# Nanobody substitutions at the surface of an AMP-binding enzyme

The nanobody covers a largely β-stranded surface of an AMP-binding enzyme from Pseudomonadota, where exposed aliphatic and aromatic side chains lie among charged ones. Every effect on binding described here, like every structure, comes from prediction rather than measurement.

Target sequence: IGRPISNTRIYILDGHGSPVPIGARGEIYIGGAGVARGYLNRPDLTAERFVKDPFNDAPDARMYRTGDLGRWRADGTIEFLGRNDFQVKIRGFRIELGEIEARLAAHPFVRDVVVMAREDAAGDKRLVAYYTAREDAGETAPGAEGLRAHIVAALPDYMAPSAFVCLDRLPLTPNGKLDRKALPAPDDADYA

Starting nanobody: DVQLVESGGGLVQPGGSLRLSCAASGDTSNIALMGWYRQAPGKQRELVATITYRGSTLYADSVKGRFTISRDNAKNTVYLQMNSLRPEDTAVYYCNALKLISYYTLKEYWGQGTLVTVSS

Structure prediction before any mutation:
Amino acid sequence: IGRPISNTRIYILDGHGSPVPIGARGEIYIGGAGVARGYLNRPDLTAERFVKDPFNDAPDARMYRTGDLGRWRADGTIEFLGRNDFQVKIRGFRIELGEIEARLAAHPFVRDVVVMAREDAAGDKRLVAYYTAREDAGETAPGAEGLRAHIVAALPDYMAPSAFVCLDRLPLTPNGKLDRKALPAPDDADYA
Amino acid sequence: DVQLVESGGGLVQPGGSLRLSCAASGDTSNIALMGWYRQAPGKQRELVATITYRGSTLYADSVKGRFTISRDNAKNTVYLQMNSLRPEDTAVYYCNALKLISYYTLKEYWGQGTLVTVSS
Repeated sequence: IGRPISNTRIYILDGHGSPVPIGARGEIYIGGAGVARGYLNRPDLTAERFVKDPFNDAPDARMYRTGDLGRWRADGTIEFLGRNDFQVKIRGFRIELGEIEARLAAHPFVRDVVVMAREDAAGDKRLVAYYTAREDAGETAPGAEGLRAHIVAALPDYMAPSAFVCLDRLPLTPNGKLDRKALPAPDDADYA
Repeated sequence: DVQLVESGGGLVQPGGSLRLSCAASGDTSNIALMGWYRQAPGKQRELVATITYRGSTLYADSVKGRFTISRDNAKNTVYLQMNSLRPEDTAVYYCNALKLISYYTLKEYWGQGTLVTVSS
């Protein structure tokens, strides 16, 4: 039987060090006051992998940078991402999908988001963002152009999705994983 | 639950090599970090090496350049190739795995240990 480790937390962070929302990709960190003292039992190993834990008030709190990628499932569990399933190449650019997802998740209207590459009818890869709306946003839906403007305010133009599809909920398998096969193709109204 | 089974320990002369293996079985989903720790008689257990799911490694200074950790995710197995062994490497070596469940829930698993003795 596995042993729970007290005073530990799992963070999934974007490239700016901010927590990602459910469904967004990020880098997995292991934090909590006990990590430096209990889990690894080597406080002198404060090398390149142990950084300050900004989410924990304990005075010597550290978090371990795993280098693994993941995202939160709707049931609060973690989906691990393999090598290369987090980046895509579109028209010669290597695109970090997690950066796009994190930027969109920062929009007041957006609750959940996933970004993927889809082939259009001509066979060209296009970025498509699938998102759910926050119930408490209190503002008019921004539309595809509004979400695109939000993206390009912080990210290069080539990272902006071509289409933004609003769903009532992200489709999940019975295991709580994102069901990519259930994501609909964008229609004309979804394009920016 | 996860079970960890080590193998590959034994007696070896200084300068020799051994390869340790640790196979994980049971519910092995979400095992992010695997690694090796060792405990010499009368000493505290210490980290030797860790490896993440995507292959990022961390080594104790005392073994850098001599030990190499690797991982086969399809077999849920981690390996420790130990070269240029010294008498001070004599210890029981334990496999460790961290299973990441949710924001507050992380489980740790240990193997039974395998003895490595380095002596002439």

Residues are numbered sequentially along each chain, not by an antibody scheme. Initially, the binder's CDR1 lies against target Tyr64 and Phe80, CDR2 meets target Asp68, and CDR3 reaches target Ile10, Ile30 and Trp72. Each trial alters the binder and is compared with the best design so far.

## Glycine in place of Leu33

Glycine in place of Leu33 in CDR1 is predicted to be harmful. The leucine rests against target Tyr64, and the variant cannot be placed reliably on the enzyme. Removing the side chain probably leaves a hydrophobic gap.

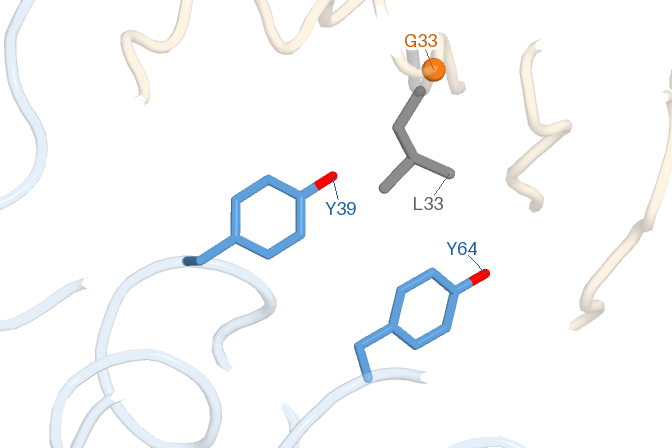
Glycine in place of Leu33, overlaid on the earlier pose near target Tyr39 and Tyr64, with the old side chain gray, the new residue orange and target residues blue. Here and below, any dashes link polar atoms that lie close in one sampled model; a bond that most other predictions lack is treated as absent in the text.

## Leucine in place of Glu108

Leucine in place of Glu108 in CDR3 gives a predicted loss. The glutamate forms a salt bridge and a backbone hydrogen bond with target Arg3 and touches Ile5. The variant's position is uncertain, plausibly because leucine cannot pair with the arginine's charge.

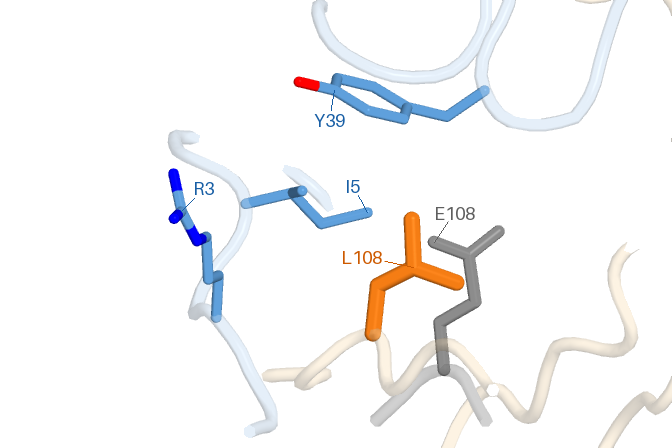
Leucine in place of Glu108, with target Arg3, Ile5 and Tyr39.

## Glycine in place of Tyr104

Glycine in place of Tyr104 in CDR3 is expected to help. The tyrosine only grazes target Thr8, whereas glycine forms a main-chain hydrogen bond with target Ile10. Its flexibility may let the loop settle against that strand. Although some contacts disappear, including binder Leu100 against Ile10, Gly104 is carried forward.

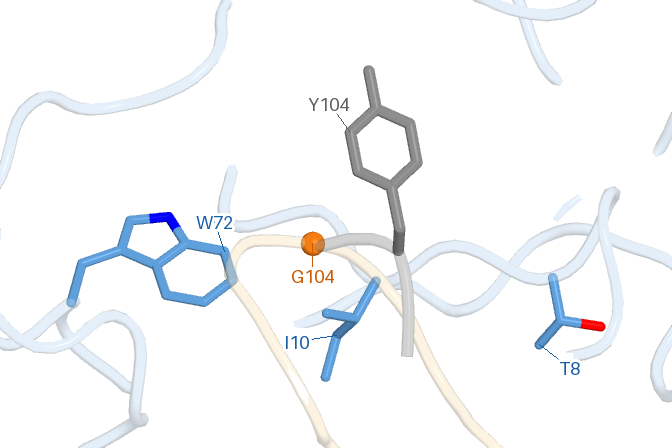
Glycine in place of Tyr104, with target Thr8, Ile10 and Trp72.

## Leucine in place of Tyr53

Leucine in place of Tyr53 in CDR2 brings a large predicted loss. The tyrosine lies against target Phe80, and no dependable arrangement emerges without it. A shorter, branched side chain may cover that ring poorly.

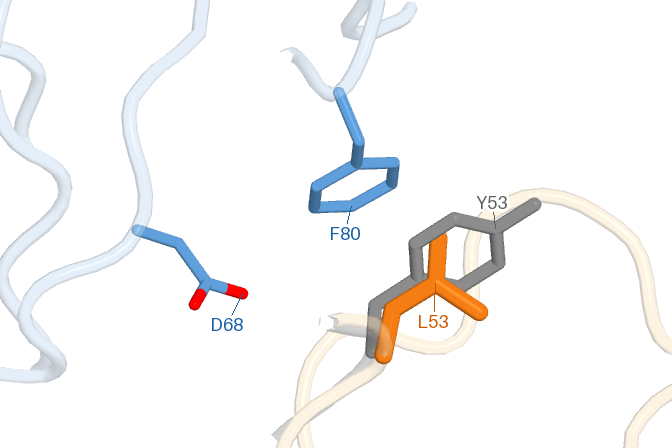
Leucine in place of Tyr53, overlaid on the earlier pose near target Asp68 and Phe80.

## Alanine in place of Asn30, tyrosine in place of Thr57

Alanine in place of Asn30 (CDR1) with tyrosine in place of Thr57 (CDR2) is predicted to be very harmful. The asparagine hydrogen-bonds to the backbone of target Ile78, which alanine's side chain cannot do, and the threonine's backbone bonds to target Arg49. The complex becomes poorly defined, and neither substitution can be singled out.

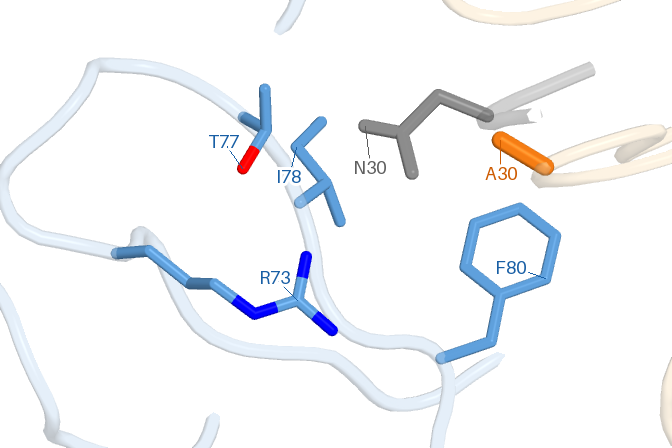
Alanine in place of Asn30, with target Thr77, Ile78 and Phe80.

## Methionine in place of Tyr53, leucine in place of Tyr59

Methionine in place of Tyr53 and leucine in place of Tyr59, both in CDR2, are together expected to hurt. Methionine keeps the contact with target Phe80, while leucine loses a marginal one with target Leu45. Binder Glu108 gains a backbone bond to target Arg3, but binder Leu106 loses its bond to target Thr8 and its packing against Ile30. These mixed shifts leave the cause unclear.

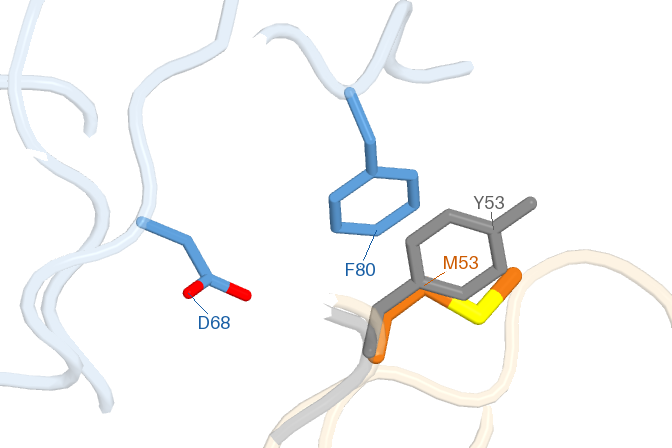
Methionine in place of Tyr53, with target Asp68 and Phe80.

## Tyrosine in place of Leu33

With tyrosine in place of Leu33, the predicted loss is large. The leucine now touches both target Ile30 and Tyr64, while the variant has no reliable placement. Since glycine also fares worse, the space seems suited to a medium-sized hydrophobic group.

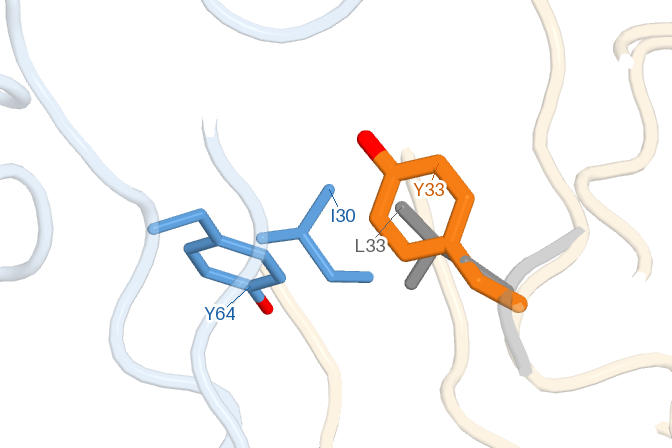
Tyrosine in place of Leu33, overlaid on the earlier pose near target Ile30 and Tyr64.

## Phenylalanine in place of Leu100

Phenylalanine in place of Leu100 in CDR3 is expected to hurt badly. The leucine nestles against target Trp72, Thr77 and Ile78. The variant's orientation is unresolved, perhaps because a rigid ring is too bulky there.

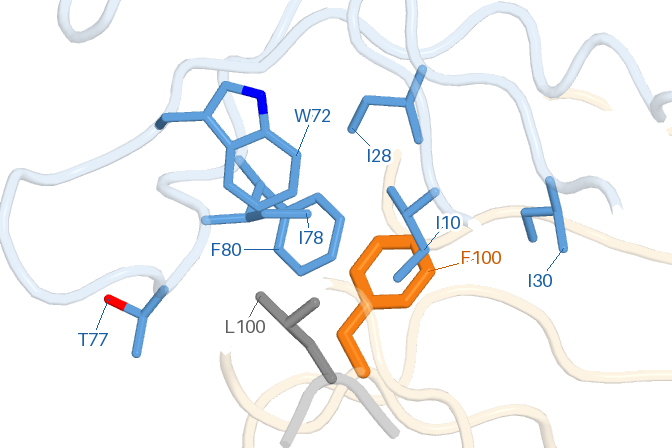
Phenylalanine in place of Leu100, with target Trp72, Thr77, Ile78 and Phe80.

## Arginine in place of Leu58

Arginine in place of Leu58 in CDR2 is predicted to be strongly harmful. The leucine contacts target Arg49, Phe50 and Tyr64, and the variant finds no convincing fit. Arginine would bring positive charge against aromatic rings and beside another arginine, a likely mismatch.

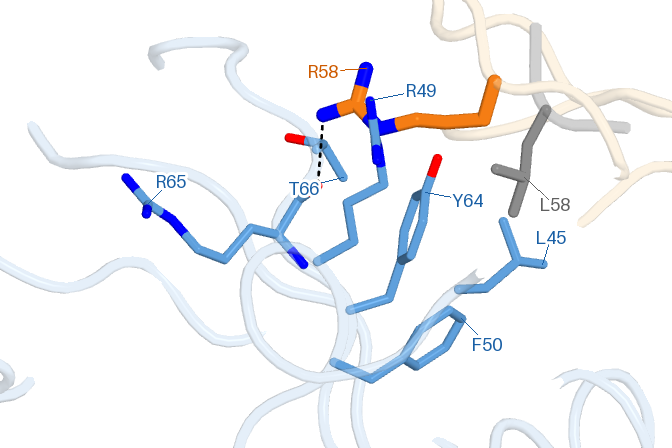
Arginine in place of Leu58, with target Arg49, Phe50 and Tyr64.

## Leucine in place of Asn30, serine in place of Gly104

A predicted loss follows from leucine in place of Asn30 with serine in place of Gly104. The original residues hydrogen-bond to the backbones of target Ile78 and Ile10, respectively, and the variant cannot be positioned with confidence. Leucine lacks the amide and serine restricts the loop, so either could be responsible.

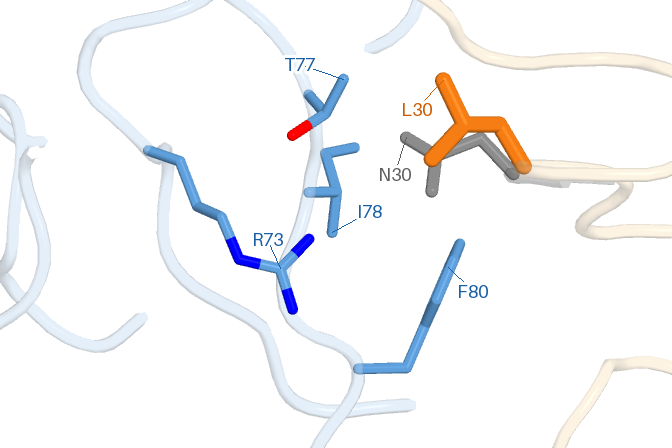
Leucine in place of Asn30, overlaid on the earlier pose near target Thr77, Ile78 and Phe80.

## Lysine in place of Arg54

Lysine in place of Arg54 in CDR2 is predicted to be harmless, with no clear gain. Both residues lie against target Asp68 and bond to it through their backbone, and lysine also touches Leu81. The guanidinium group appears dispensable, but the best design so far keeps arginine.

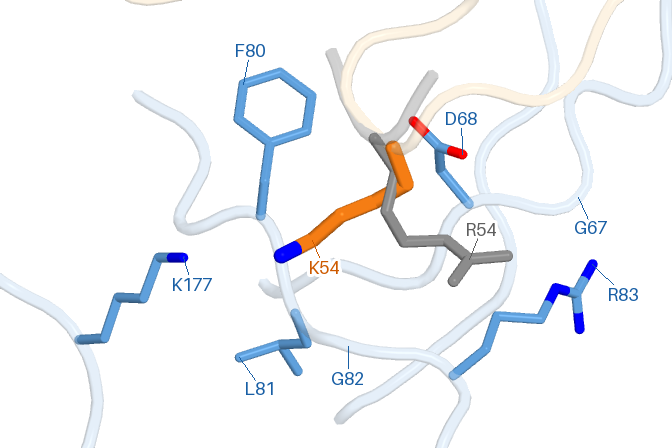
Lysine in place of Arg54, with target Asp68, Phe80 and Leu81.

## Lysine in place of Thr52, phenylalanine in place of Tyr103

Lysine in place of Thr52 (CDR2) with phenylalanine in place of Tyr103 (CDR3) produces a large predicted loss. The threonine touches target Thr66 and hydrogen-bonds to Asp68, while the tyrosine lies on target Trp72 and Gly76. No trustworthy complex emerges. Lysine may crowd its site, but the tyrosine's lost hydroxyl could also matter.

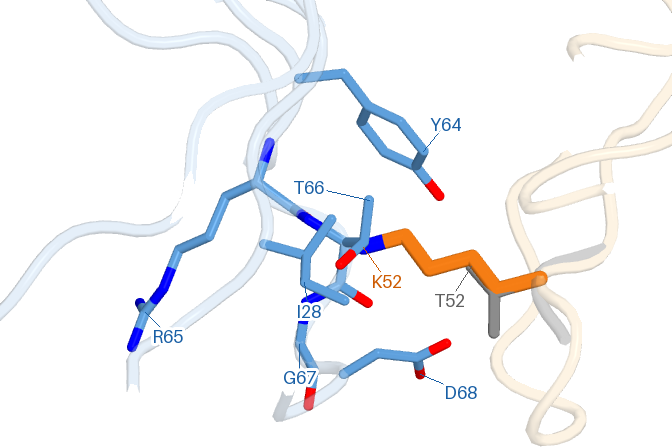
Lysine in place of Thr52, overlaid on the earlier pose near target Tyr64, Thr66 and Asp68.

## Phenylalanine in place of Leu98

Phenylalanine in place of Leu98 in CDR3 is predicted to be helpful. The leucine touches target Ile30, whereas the ring reaches Thr8 and Val35, probably covering more nonpolar surface. Phe98 joins Gly104 in the best design so far.

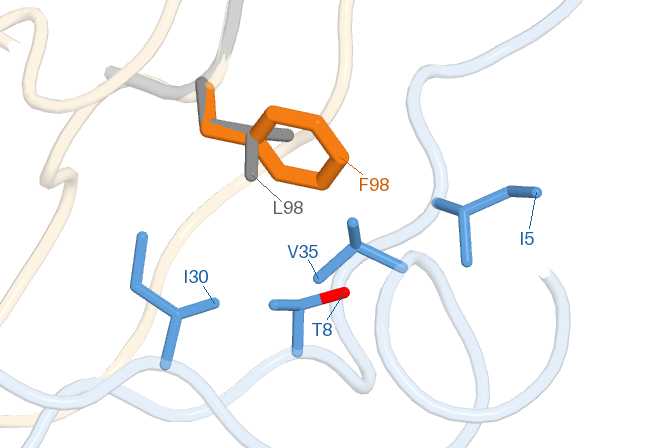
Phenylalanine in place of Leu98, with target Thr8, Ile30 and Val35.

## Histidine in place of Tyr103, isoleucine in place of Leu106

Histidine in place of Tyr103 and isoleucine in place of Leu106, both in CDR3, are jointly expected to hurt. Histidine leaves target Trp72 and only brushes Gly76. Isoleucine preserves packing against target Thr8, Arg9, Ile10 and Ile30 but loses the backbone bond to Thr8, and binder Gly104 loses one to Arg9. New packing elsewhere apparently fails to compensate, though the two effects cannot be separated.

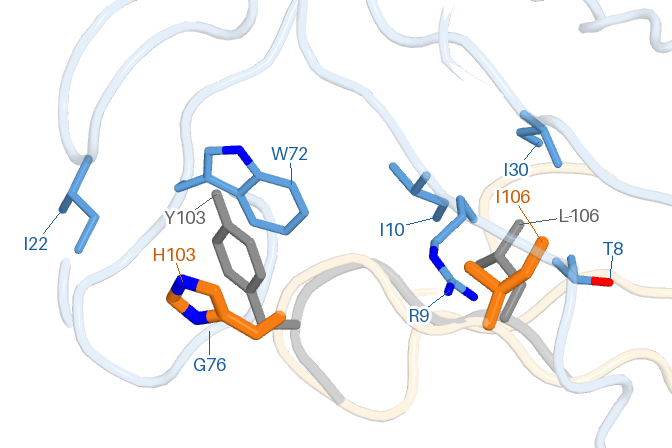
Histidine in place of Tyr103 and isoleucine in place of Leu106, with target Thr8, Ile10, Trp72 and Gly76.

## Aspartate in place of Thr52

Aspartate in place of Thr52 is predicted to be very harmful. It replaces a hydrogen-bond partner of target Asp68 with a like charge, and the binder's placement becomes uncertain. Repulsion may compound the loss of the hydroxyl.

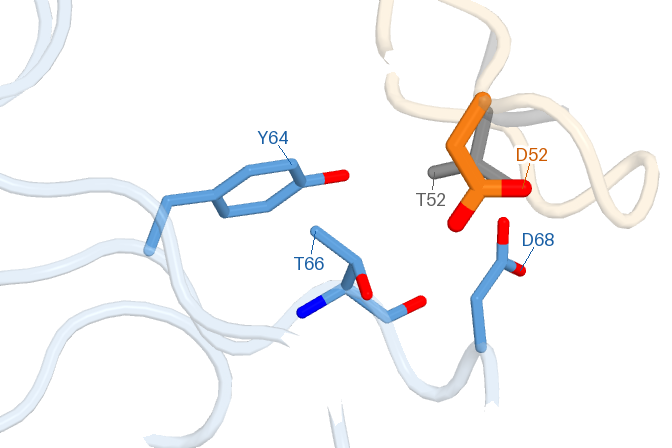
Aspartate in place of Thr52, overlaid on the earlier pose near target Tyr64, Thr66 and Asp68.

## Leucine in place of Thr52

Leucine in place of Thr52 is also expected to hurt severely. Its side chain cannot hydrogen-bond to target Asp68, and no well-defined complex results. Taken together, the variants here suggest a need for a small, neutral hydrogen-bond donor.

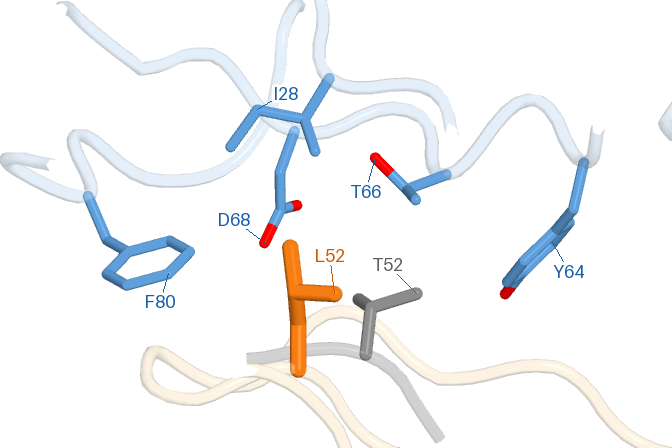
Leucine in place of Thr52, with target Tyr64, Thr66 and Asp68.

## Phenylalanine in place of Arg54, isoleucine in place of Leu58

Phenylalanine in place of Arg54 with isoleucine in place of Leu58 yields a large predicted gain. Phenylalanine keeps the backbone bond to target Asp68 and the contacts with Leu81 and Gly82, and adds Phe80 and Arg83. Isoleucine stays against target Phe50 and Tyr64, exchanging Leu45 for Arg49. Binder Thr52 gains target Tyr64, while binder Thr57 loses its bond to target Arg49. Broader packing may explain the gain, but neither substitution is tested alone, and both are kept.

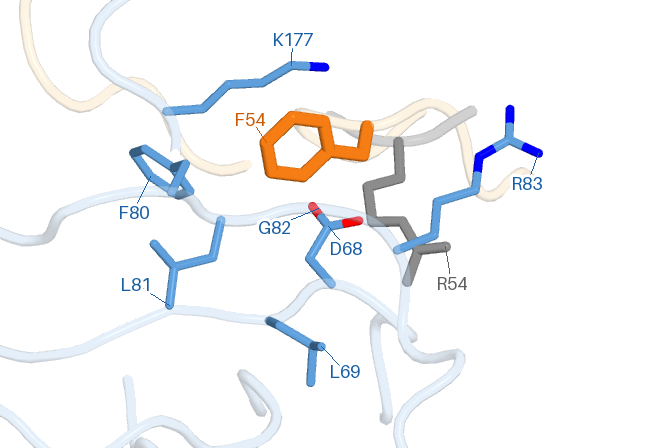
Phenylalanine in place of Arg54, with target Asp68, Phe80, Leu81, Gly82 and Arg83.

## What the target wants from a binder

The best design overall carries Phe54, Ile58, Phe98 and Gly104. It is predicted to bind far better than the starting nanobody, with moderate confidence in the modelled interface.

Final nanobody: DVQLVESGGGLVQPGGSLRLSCAASGDTSNIALMGWYRQAPGKQRELVATITYFGSTIYADSVKGRFTISRDNAKNTVYLQMNSLRPEDTAVYYCNAFKLISYGTLKEYWGQGTLVTVSS

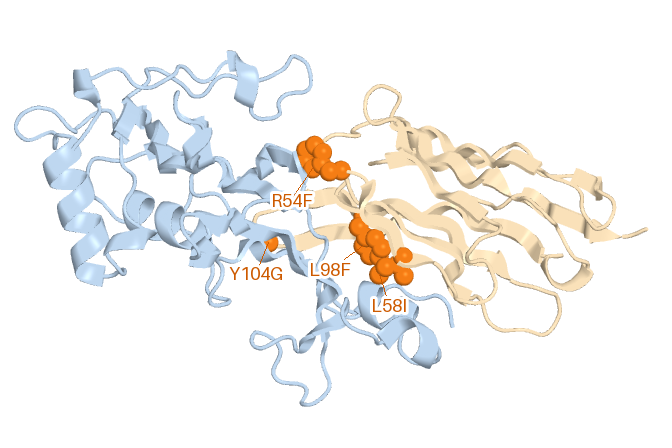
The final complex, with the target pale blue, the binder pale orange and side chains that differ from the start as orange spheres.

The predictions favor hydrophobic side chains matched in size to their sites. Aliphatic residues suit binder position 33 against target Ile30 and Tyr64, position 58 against Phe50 and Tyr64, and position 100 against Trp72 and Ile78. Rings suit position 53 against target Phe80 and position 98 beside Thr8, and probably position 54 along Phe80 to Arg83 and position 103 on Trp72.

Among polar contacts, they favor threonine at binder position 52 bonding to target Asp68, and glutamate at 108, which pairs with target Arg3 initially and Arg37 in the final model. Binder Gly104 and Leu106 supply backbone bonds to target Ile10 and Thr8. Asn30 bonds to the backbone of target Ile78, though its contribution is never isolated.

The predictions argue against glycine at binder position 33, aromatic bulk at 33 or 100, leucine at 53 or 108, positive charge at 58, and charged or larger side chains at 52.